# Shaping a nanobody to a TNase-like protein from Rhizobium

The site on this Rhizobium TNase-like domain-containing protein poses a problem of mixed chemistry. Hydrophobic side chains on its strands lie beside asparagines and aspartates, so a binder has to cover an oily surface while accommodating polar neighbours. The binder here is a nanobody of 113 residues. All structures and changes in binding come from computation on modelled interfaces, with nothing measured.

Target sequence: MEVVSRSVNATFCENKACEPVSVRIRTGDTFIMYRWGDHREPVRIANIDAPHTHANCIGERVNAQRAVDRLARYLNRATFTMARLHTDQAGTIAFVSINNRDLGDILSRDRVVRPWEPRHHSWCSGR

Starting nanobody: QVQLQESGGGLVQAGGSLRLSCAASGNTSSSISMGWYRQAPGKEREFVAAILALGSTYYADSVKGRFTISRDNAKNTVYLQMNSLKPEDTAVYYCASLFSDYWGQGTQVTVSS

The two are predicted to dock like this:
Amino acid sequence: MEVVSRSVNATFCENKACEPVSVRIRTGDTFIMYRWGDHREPVRIANIDAPHTHANCIGERVNAQRAVDRLARYLNRATFTMARLHTDQAGTIAFVSINNRDLGDILSRDRVVRPWEPRHHSWCSGR
Amino acid sequence: QVQLQESGGGLVQAGGSLRLSCAASGNTSSSISMGWYRQAPGKEREFVAAILALGSTYYADSVKGRFTISRDNAKNTVYLQMNSLKPEDTAVYYCASLFSDYWGQGTQVTVSS
């Protein structure tokens, strides 16, 4: 089983200005935002940890698909904002909000991701 | 429109403590996600701590275990308790609404060796 990525359209608002964006969902906690001028901005949602899409165990890959689909559902046709924490080699680390609700908290309550922790946590049974 | 006002900065010796306050006025902040950032001279502004609307908290690695963010919703005030301060913590500290782009004017914290 291979996890299928999703692409959605949304509106990104920052500094009291908004722009339409297309968003490619990579995992339940990462997406790529395509902004004006072909600007590509990868984003990791800082407060969650999603199942890996290429994990060795099938249970994690199944949960990864659920997380991807749920993140896509929330972002599709949504207006979202970000609170930027920092940037690393992989992109922007940020909290993401829809309607003043933190998207990471929403996804954690849906039990498709877990709150982020410094210690690695297995998504596969008993590990 | 929200206005944010920091207070509680000052000069402190290394190992000491300070508590910063961020009072919000205008449209109430009882469910707003709030954060602290800091900027030292010649450096980029960096994230310090956040308290999200539902109460979860997050910290930069450099302050974890030493700083605590908290909120008093009745007073519309967010606090940053800073313990075990180091000279590296010297900066102007800003509070901000995380998703609405409102910022305070900043309060200076200086930690002497």
């Amino acid at each position: 089983m291979e996890v299928v990525s999703r692409s959605v359209n949304a509106t990104f608002c920052e500094n009291k200005a908004c722009e339409p964006v297309s968003v490619r969902i990579r995992t339940g906690d990462t997406f790529i935002m395509y902004r004006w001028g072909d600007h590509r901005e990868p984003v990791r949602i800082a407060n969650i940890d999603a199942p890996h899409t290429h994990a060795n165990c099938i249970g994690e890959r199944v949960n990864a698909q659920r997380a991807v689909d749920r993140l896509a559902r929330y972002l599709n046709r949504a207006t979202f904002t970000m609170a930027r924490l920092h940037t690393d080699q992989a992109g922007t680390i940020a909290f993401v909000s829809i309607n003043n609700r933190d998207l990471g908290d929403i996804l954690s309550r849906d039990r498709v991701v877990r709150p982020w922790e410094p210690r690695h946590h297995s998504w596969c049974s008993g590990r | 429109q929200v206005q944010l006002q920091e207070s509680g900065g000052g000069l402190v010796q290394a190992g000491g403590s300070l508590r910063l306050s961020c009072a919000a006025s205008g449209n109430t902040s009882s469910s707003i996600s709030m954060g602290w950032y800091r900027q030292a001279p010649g450096k980029e502004r960096e994230f310090v701590a956040a308290i999200l609307a539902l109460g979860s908290t997050y910290y930069a690695d450099s302050v974890k275990g030493r700083f605590t963010i908290s909120r008093d919703n009745a007073k519309n005030t967010v606090y940053l308790q800073m313990n075990s301060l180091k000279p590296e913590d010297t900066a102007v500290y800003y509070c901000a609404s995380l998703f609405s782009d409102y910022w305070g004017q900043g309060t200076q914290v200086t930690v002497s060796s």

Numbering is sequential along each chain and follows no antibody scheme. At the outset, the nanobody's framework residue Phe47, its CDR2 residues Ala50, Leu52 and Tyr58, and its CDR3 residues Leu98 and Phe99 all touch the target's Phe95. Framework Tyr37 hydrogen-bonds to the backbone of target Arg84. Each round makes substitutions in the incumbent, the best nanobody so far, and is judged against it.

## CDR2 and the target's strands

In CDR2, the nanobody's Ala53 has no steady contact with the target. Is the alanine 53 to serine variant worse at binding than the starting design?

Prediction: No, it is better, and it becomes the incumbent. The new hydroxyl hydrogen-bonds to the backbone of target Asp102, plausibly putting an idle position to use at little cost in space. Nearby, binder Leu52 gains contact with target Asn47, and binder Tyr58 with target Leu85.

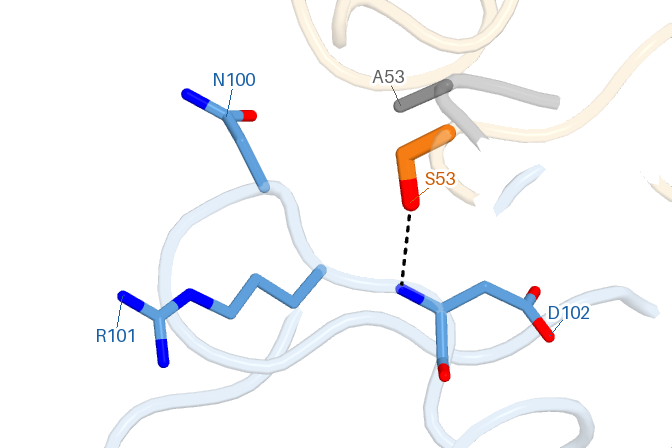
Alanine 53 to serine near target Asn100, Arg101 and Asp102, with the old side chain gray, the new one orange and target residues blue. These views use one predicted model apiece and draw its polar contacts as dashes; the text follows the consensus of the predictions, so the two can differ.

The CDR3 residue Leu98 rests against target Ala83 and Phe95. Does leucine 98 to methionine make a better or a worse binder?

Prediction: A worse binder. Methionine reaches the same residues, so the contacts do not explain the loss. Its flexible, unbranched chain may fit less snugly.

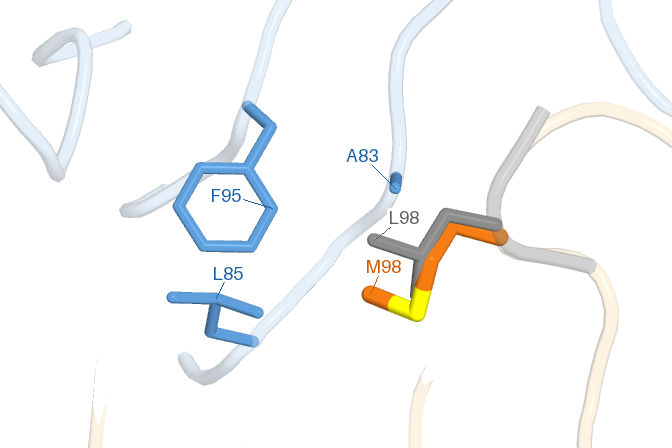
Leucine 98 to methionine beside target Ala83, Leu85 and Phe95.

In CDR2, Leu52 touches target Asn47, Phe95 and Asp102, while Tyr58 touches target Ala46, Asn47, Leu85 and Phe95. Does combining leucine 52 to phenylalanine with tyrosine 58 to phenylalanine enhance binding?

Prediction: Yes, it enhances binding, and both substitutions are carried forward. The rings keep their predecessors' partners, and Phe58 adds target Trp116. The hydrogen bonds from binder Tyr37 and Ser53 disappear, which suggests that better hydrophobic packing outweighs them. Neither substitution can be credited alone.

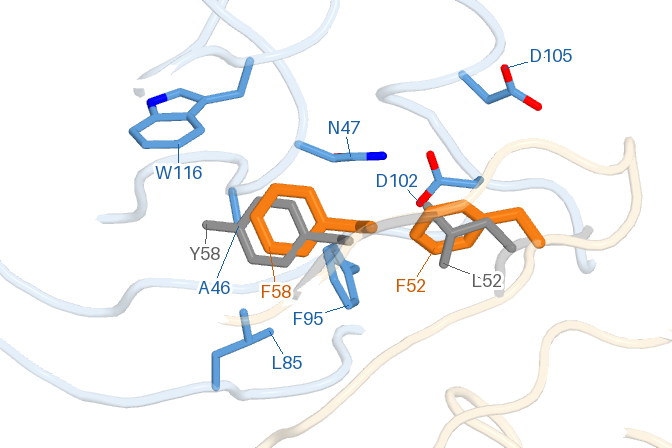
Leucine 52 and tyrosine 58 to phenylalanine, with target Asn47, Leu85, Phe95, Asp102 and Trp116.

With those rings in place, binder Leu98 still meets target Ala83 and Phe95. What happens to binding with leucine 98 to methionine in this setting?

Prediction: It likely goes down. The partners are again unchanged, and a second loss suggests that the shape of leucine matters here.

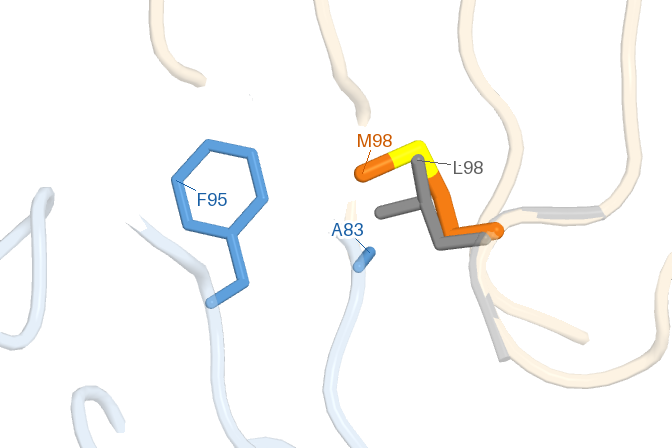
Leucine 98 to methionine with target Ala83 and Phe95.

## The hydrophobic patch and its rim

The nanobody's Leu54, in CDR2, leans on target Arg109, and its Leu98 on target Ala83 and Phe95. Would leucine 54 to phenylalanine with leucine 98 to phenylalanine cost it grip?

Prediction: Yes, its grip would loosen greatly. The nanobody shifts, bringing Phe54 against target Ser108 and Pro115. Phe98 keeps the old partners and gains a backbone hydrogen bond to target Ser97, but binder Phe47 leaves target Phe95, and binder Ser56 loses its hydrogen bond to target Asp105. One or both rings may be too bulky for the earlier arrangement.

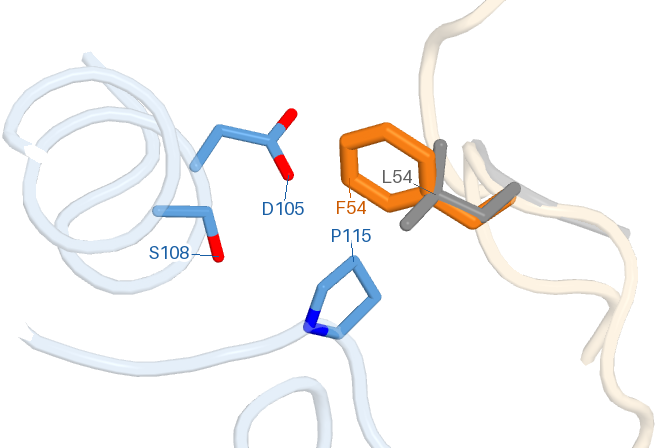
Leucine 54 to phenylalanine near target Asp105, Ser108 and Pro115, with the old binder laid onto the new pose.

Binder Phe52 and Phe58 both cover target Asn47 and Phe95, with Phe58 extending to target Leu85 and Trp116. Is a variant with phenylalanine 52 to tyrosine and phenylalanine 58 to arginine worse than the incumbent?

Prediction: Yes, far worse. No reliable binding arrangement emerges, so there are no contacts to interpret. Bringing a hydroxyl and a charge onto a largely hydrophobic surface could be costly, though their effects cannot be separated.

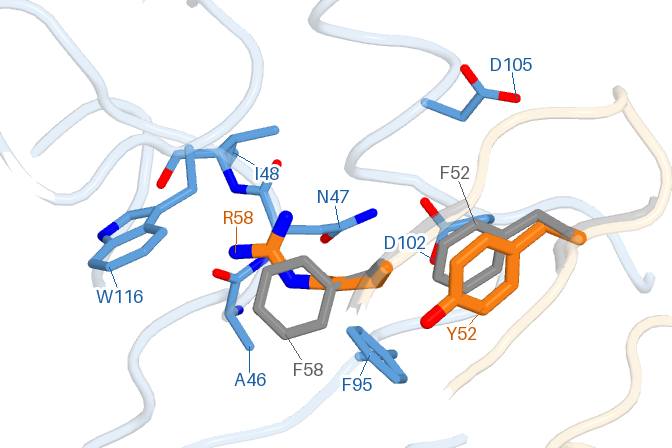
Phenylalanine 52 to tyrosine and phenylalanine 58 to arginine, laid onto the earlier pose near target Asn47, Phe95, Asp102 and Trp116.

Binder Phe52 spans target Asn47, Phe95 and Asp102, whereas Asp101 in CDR3 has no steady partner in this incumbent. Do phenylalanine 52 to valine and aspartate 101 to tyrosine give a better or a worse binder?

Prediction: A much worse binder. Tyr101 finds target Glu14, Asn15 and Thr81 and hydrogen-bonds to the backbone of target Met82. Val52, however, retains only target Phe95, which binder Phe47 no longer touches. New peripheral contacts apparently cannot make up for thinner central packing.

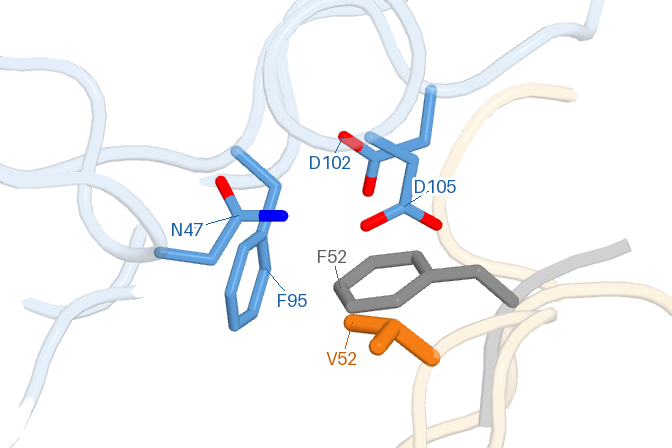
Phenylalanine 52 to valine with target Asn47, Phe95, Asp102 and Asp105.

The nanobody's Ser53 now only grazes target Asn100 and Arg101, while its Leu98 sits on target Ala83 and Phe95. Does serine 53 to histidine with leucine 98 to valine enhance binding?

Prediction: No, it reduces binding. His53 hydrogen-bonds to target Arg101 and the backbone of target Asp102. The shorter Val98 loses target Ala83, and binder Phe99 loses target Met82. Poorer coverage of that strand may be the cause, but histidine could also contribute.

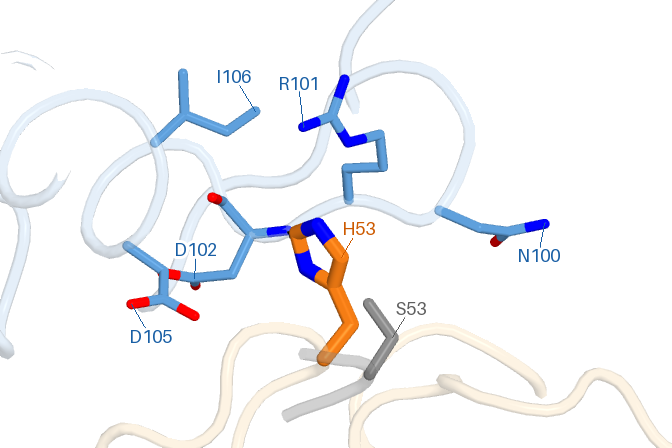
Serine 53 to histidine among target Asn100, Arg101, Asp102 and Asp105.

## The CDR2 tip and the CDR3 loop

Binder Leu54 lies against the positively charged target Arg109. What happens to binding with leucine 54 to aspartate?

Prediction: It likely goes down. Asp54 forms a salt bridge with Arg109 but also comes close to target Asp105. Repulsion between the acids, together with the cost of shedding water, probably exceeds the gain.

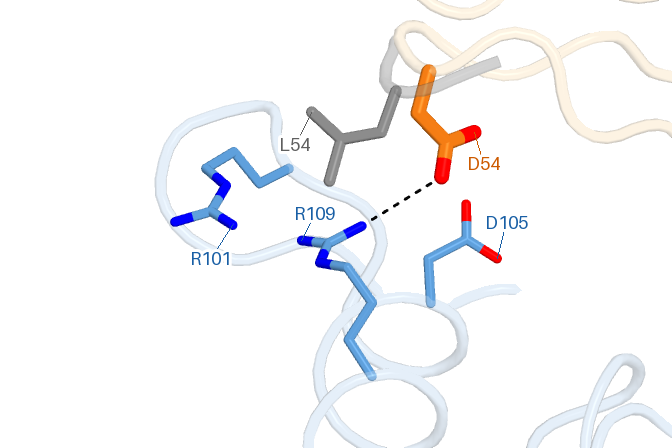
Leucine 54 to aspartate near target Arg101, Asp105 and Arg109.

Binder Leu54 touches target Arg109, and Ser100 in CDR3 has no lasting contact. Would leucine 54 to glycine with serine 100 to asparagine loosen the nanobody's grip?

Prediction: No, its grip stays about the same, and the incumbent is retained. Gly54 gives up the arginine contact, binder Asn100 hydrogen-bonds to the target's own Asn100, and binder Tyr37 regains its bond to target Arg84. Either these changes offset one another or each matters little.

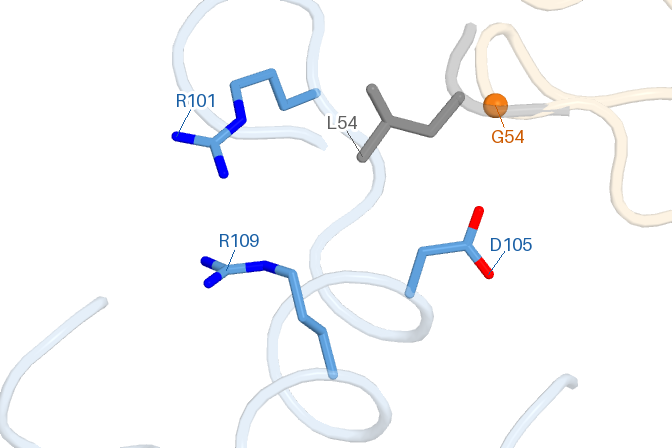
Leucine 54 to glycine near target Arg101, Asp105 and Arg109.

Binder Ser53 skims the target loop at Asn100 and Arg101, while Phe99 in CDR3 lies across target Met82, Ala83, Phe95, Val96 and Ser97. Is serine 53 to valine with phenylalanine 99 to tryptophan worse than the incumbent?

Prediction: Yes, far worse. Trp99 keeps those partners and adds target Asn100, and Val53 makes a backbone hydrogen bond to target Asp105. Yet binder Leu98 loses target Ala83, and binder Ser56 loses target Asp105. Extra bulk at either position may displace its neighbours.

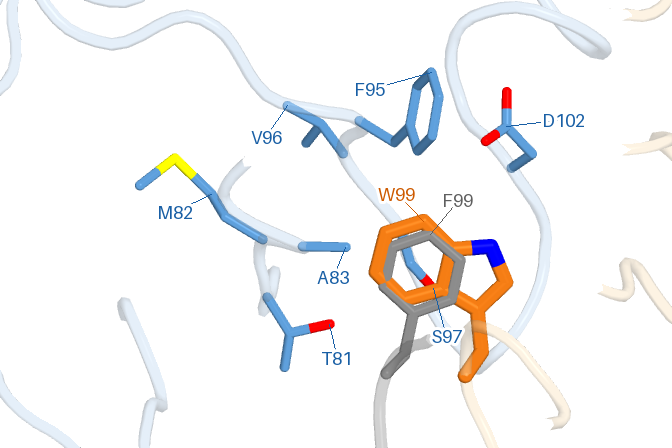
Phenylalanine 99 to tryptophan with target Met82, Ala83, Phe95, Val96 and Ser97.

The nanobody's Phe52 and Phe99 share target Phe95, the first also reaching target Asn47 and Asp102 and the second the neighbouring strand residues. Do phenylalanine 52 to serine and phenylalanine 99 to leucine make a better or a worse binder?

Prediction: A worse binder. The nanobody settles differently, with Ser52 touching only target Phe95. Leu99 leaves the hydrophobic patch, meeting target Asp102 and making a backbone hydrogen bond to target Ser97. Binder Phe47 and Ala50 also lose target Phe95, suggesting that one or both rings help hold the orientation.

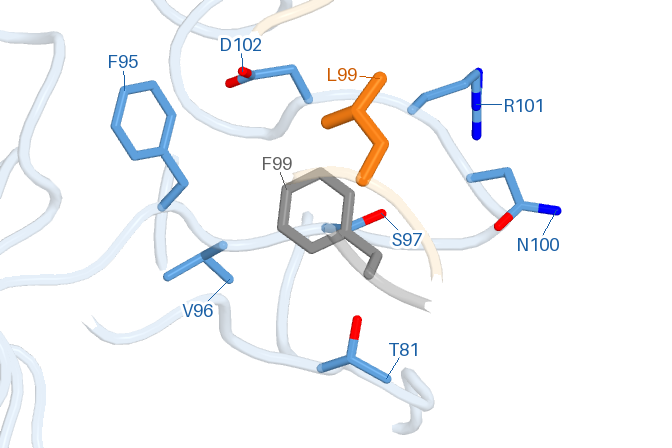
Phenylalanine 99 to leucine near target Phe95, Ser97, Asn100 and Asp102.

Binder Leu54 contacts target Arg109, and binder Asp101 remains without a steady partner. Does leucine 54 to glycine with aspartate 101 to glycine enhance binding?

Prediction: Yes, it enhances binding, and this variant becomes the incumbent. Neither glycine makes a steady contact. Binder Tyr37 recovers its bond to the backbone of target Arg84, but it does so in several losing variants too, so the contacts leave the gain unexplained. Removing a charge or easing the loops may help. The even result with Gly54 earlier hints at a role for Gly101, without isolating it.

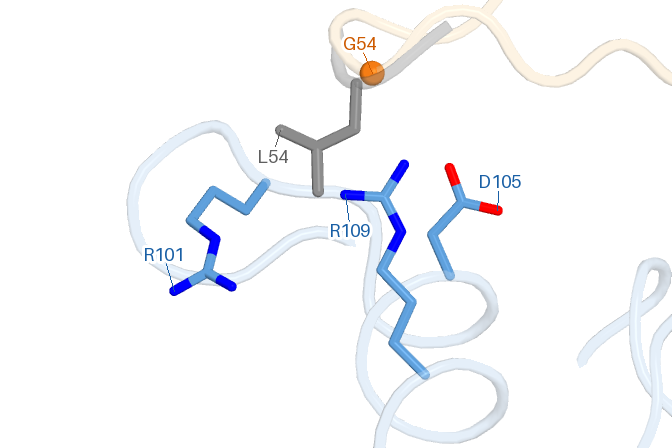
Leucine 54 to glycine beside target Arg101, Asp105 and Arg109.

## The surroundings of target Phe95

In CDR2, Ser56 hydrogen-bonds to target Asp105, and Phe58 covers target Ala46, Asn47, Leu85, Phe95 and Trp116. What happens to binding with serine 56 to arginine and phenylalanine 58 to valine?

Prediction: It likely falls steeply. Arg56 forms salt bridges with target Asp102 and Asp105, but Val58 keeps only target Asn47 and Phe95. The charge pairing seems unable to replace the ring's broad coverage.

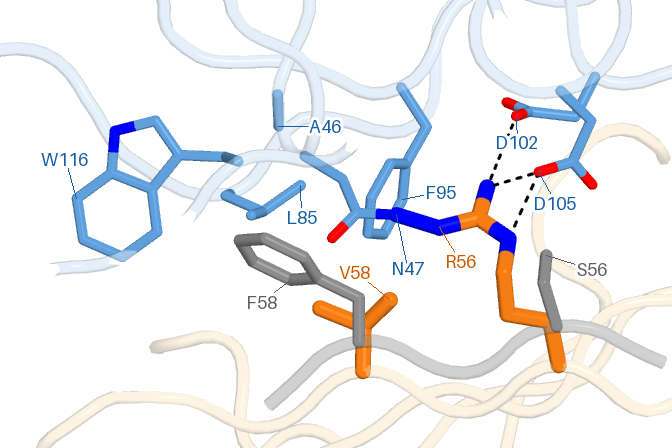
Serine 56 to arginine and phenylalanine 58 to valine, with target Leu85, Phe95, Asp102, Asp105 and Trp116.

Binder Leu98 continues to bridge target Ala83 and Phe95. Would leucine 98 to serine cost the nanobody its grip?

Prediction: Yes, its grip would loosen greatly, and the variant has no dependable placement on the target. A small polar side chain probably leaves a gap against these nonpolar residues.

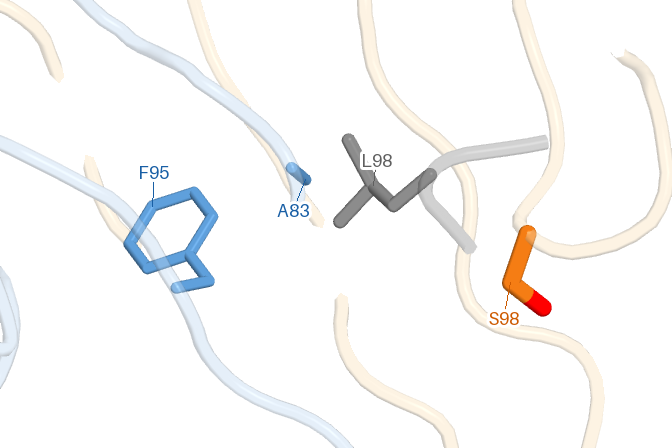
Leucine 98 to serine, laid onto the earlier pose beside target Ala83 and Phe95.

Binder Phe52 still reaches target Asn47, Phe95 and Asp102. Is phenylalanine 52 to valine, on its own, worse than the incumbent?

Prediction: Yes, far worse, with no convincing bound arrangement. Valine is hydrophobic too, so this position appears to need size and reach as well.

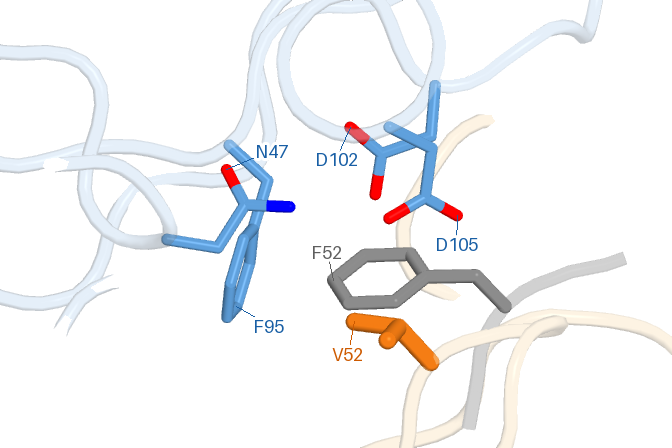
Phenylalanine 52 to valine near target Asn47, Phe95, Asp102 and Asp105.

In CDR2, Ala50 touches target Phe95, and Ser53 brushes target Asn100. Do alanine 50 to valine and serine 53 to glycine yield a better or a worse binder?

Prediction: A worse binder. Val50 gains no new partner, and Gly53 has no steady contact. The contacts say little about why, although valine might crowd the packing or glycine might slacken the loop.

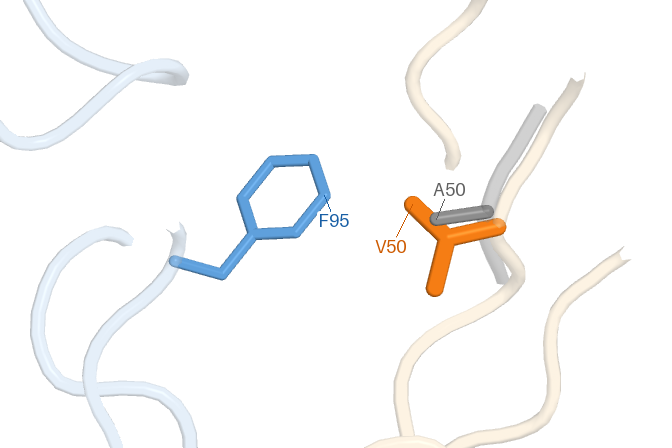
Alanine 50 to valine against target Phe95.

Ser33 in CDR1 has no steady contact, while binder Phe58 stretches from target Ala46 and Asn47 to Leu85, Phe95 and Trp116. Does serine 33 to histidine with phenylalanine 58 to tyrosine enhance binding?

Prediction: No, it greatly reduces binding. His33 hydrogen-bonds to the backbone of target Asn100. Tyr58 hydrogen-bonds to target Asn47 and Asp105 but loses target Ala46, Leu85 and Trp116, and binder Leu98 loses target Phe95. Polar contacts seem to come at the expense of packing, and either substitution could be responsible.

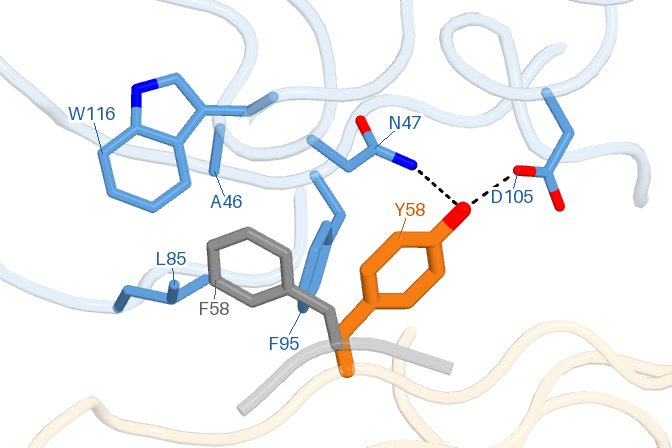
Phenylalanine 58 to tyrosine with target Ala46, Asn47, Leu85, Phe95, Asp105 and Trp116.

## The whole interface

The best design overall carries leucine 52 to phenylalanine, alanine 53 to serine, leucine 54 to glycine, tyrosine 58 to phenylalanine and aspartate 101 to glycine. It is predicted to bind far better than the starting nanobody, with a confidently modelled interface.

Final nanobody: QVQLQESGGGLVQAGGSLRLSCAASGNTSSSISMGWYRQAPGKEREFVAAIFSGGSTFYADSVKGRFTISRDNAKNTVYLQMNSLKPEDTAVYYCASLFSGYWGQGTQVTVSS

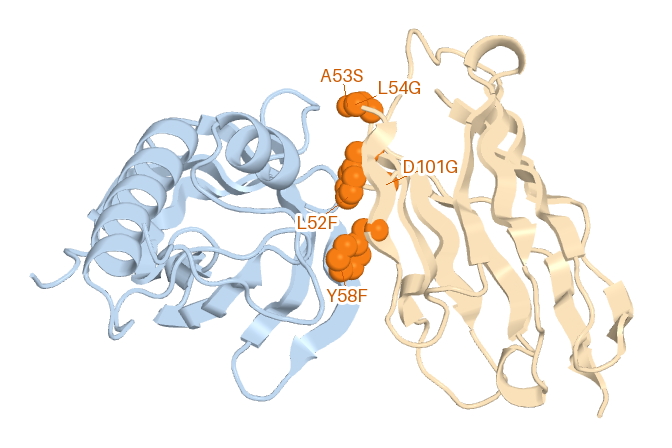
The final complex, with the target pale blue, the binder pale orange and side chains that differ from the start as orange spheres.

The predictions favor a close hydrophobic enclosure of target Phe95. On the binder, that means phenylalanine at 52, 58 and 99 and leucine at 98, supported by Phe47 and a small Ala50. The evidence is most direct for positions 52 and 98, where single substitutions lower predicted binding. The preferences at 50, 58 and 99 rest on paired changes, and Phe47 is never varied.

Around this centre, the predictions favor small, uncharged binder residues, with serine at 53 and glycine at 54 and 101. Binder Ser56 and Tyr37 supply hydrogen bonds to target Asp105 and the backbone of target Arg84. The changes to avoid are shrinking the central rings, altering the size or shape of Leu98, placing an acid beside target Asp105, and trading hydrophobic coverage for extra hydrogen bonds or salt bridges.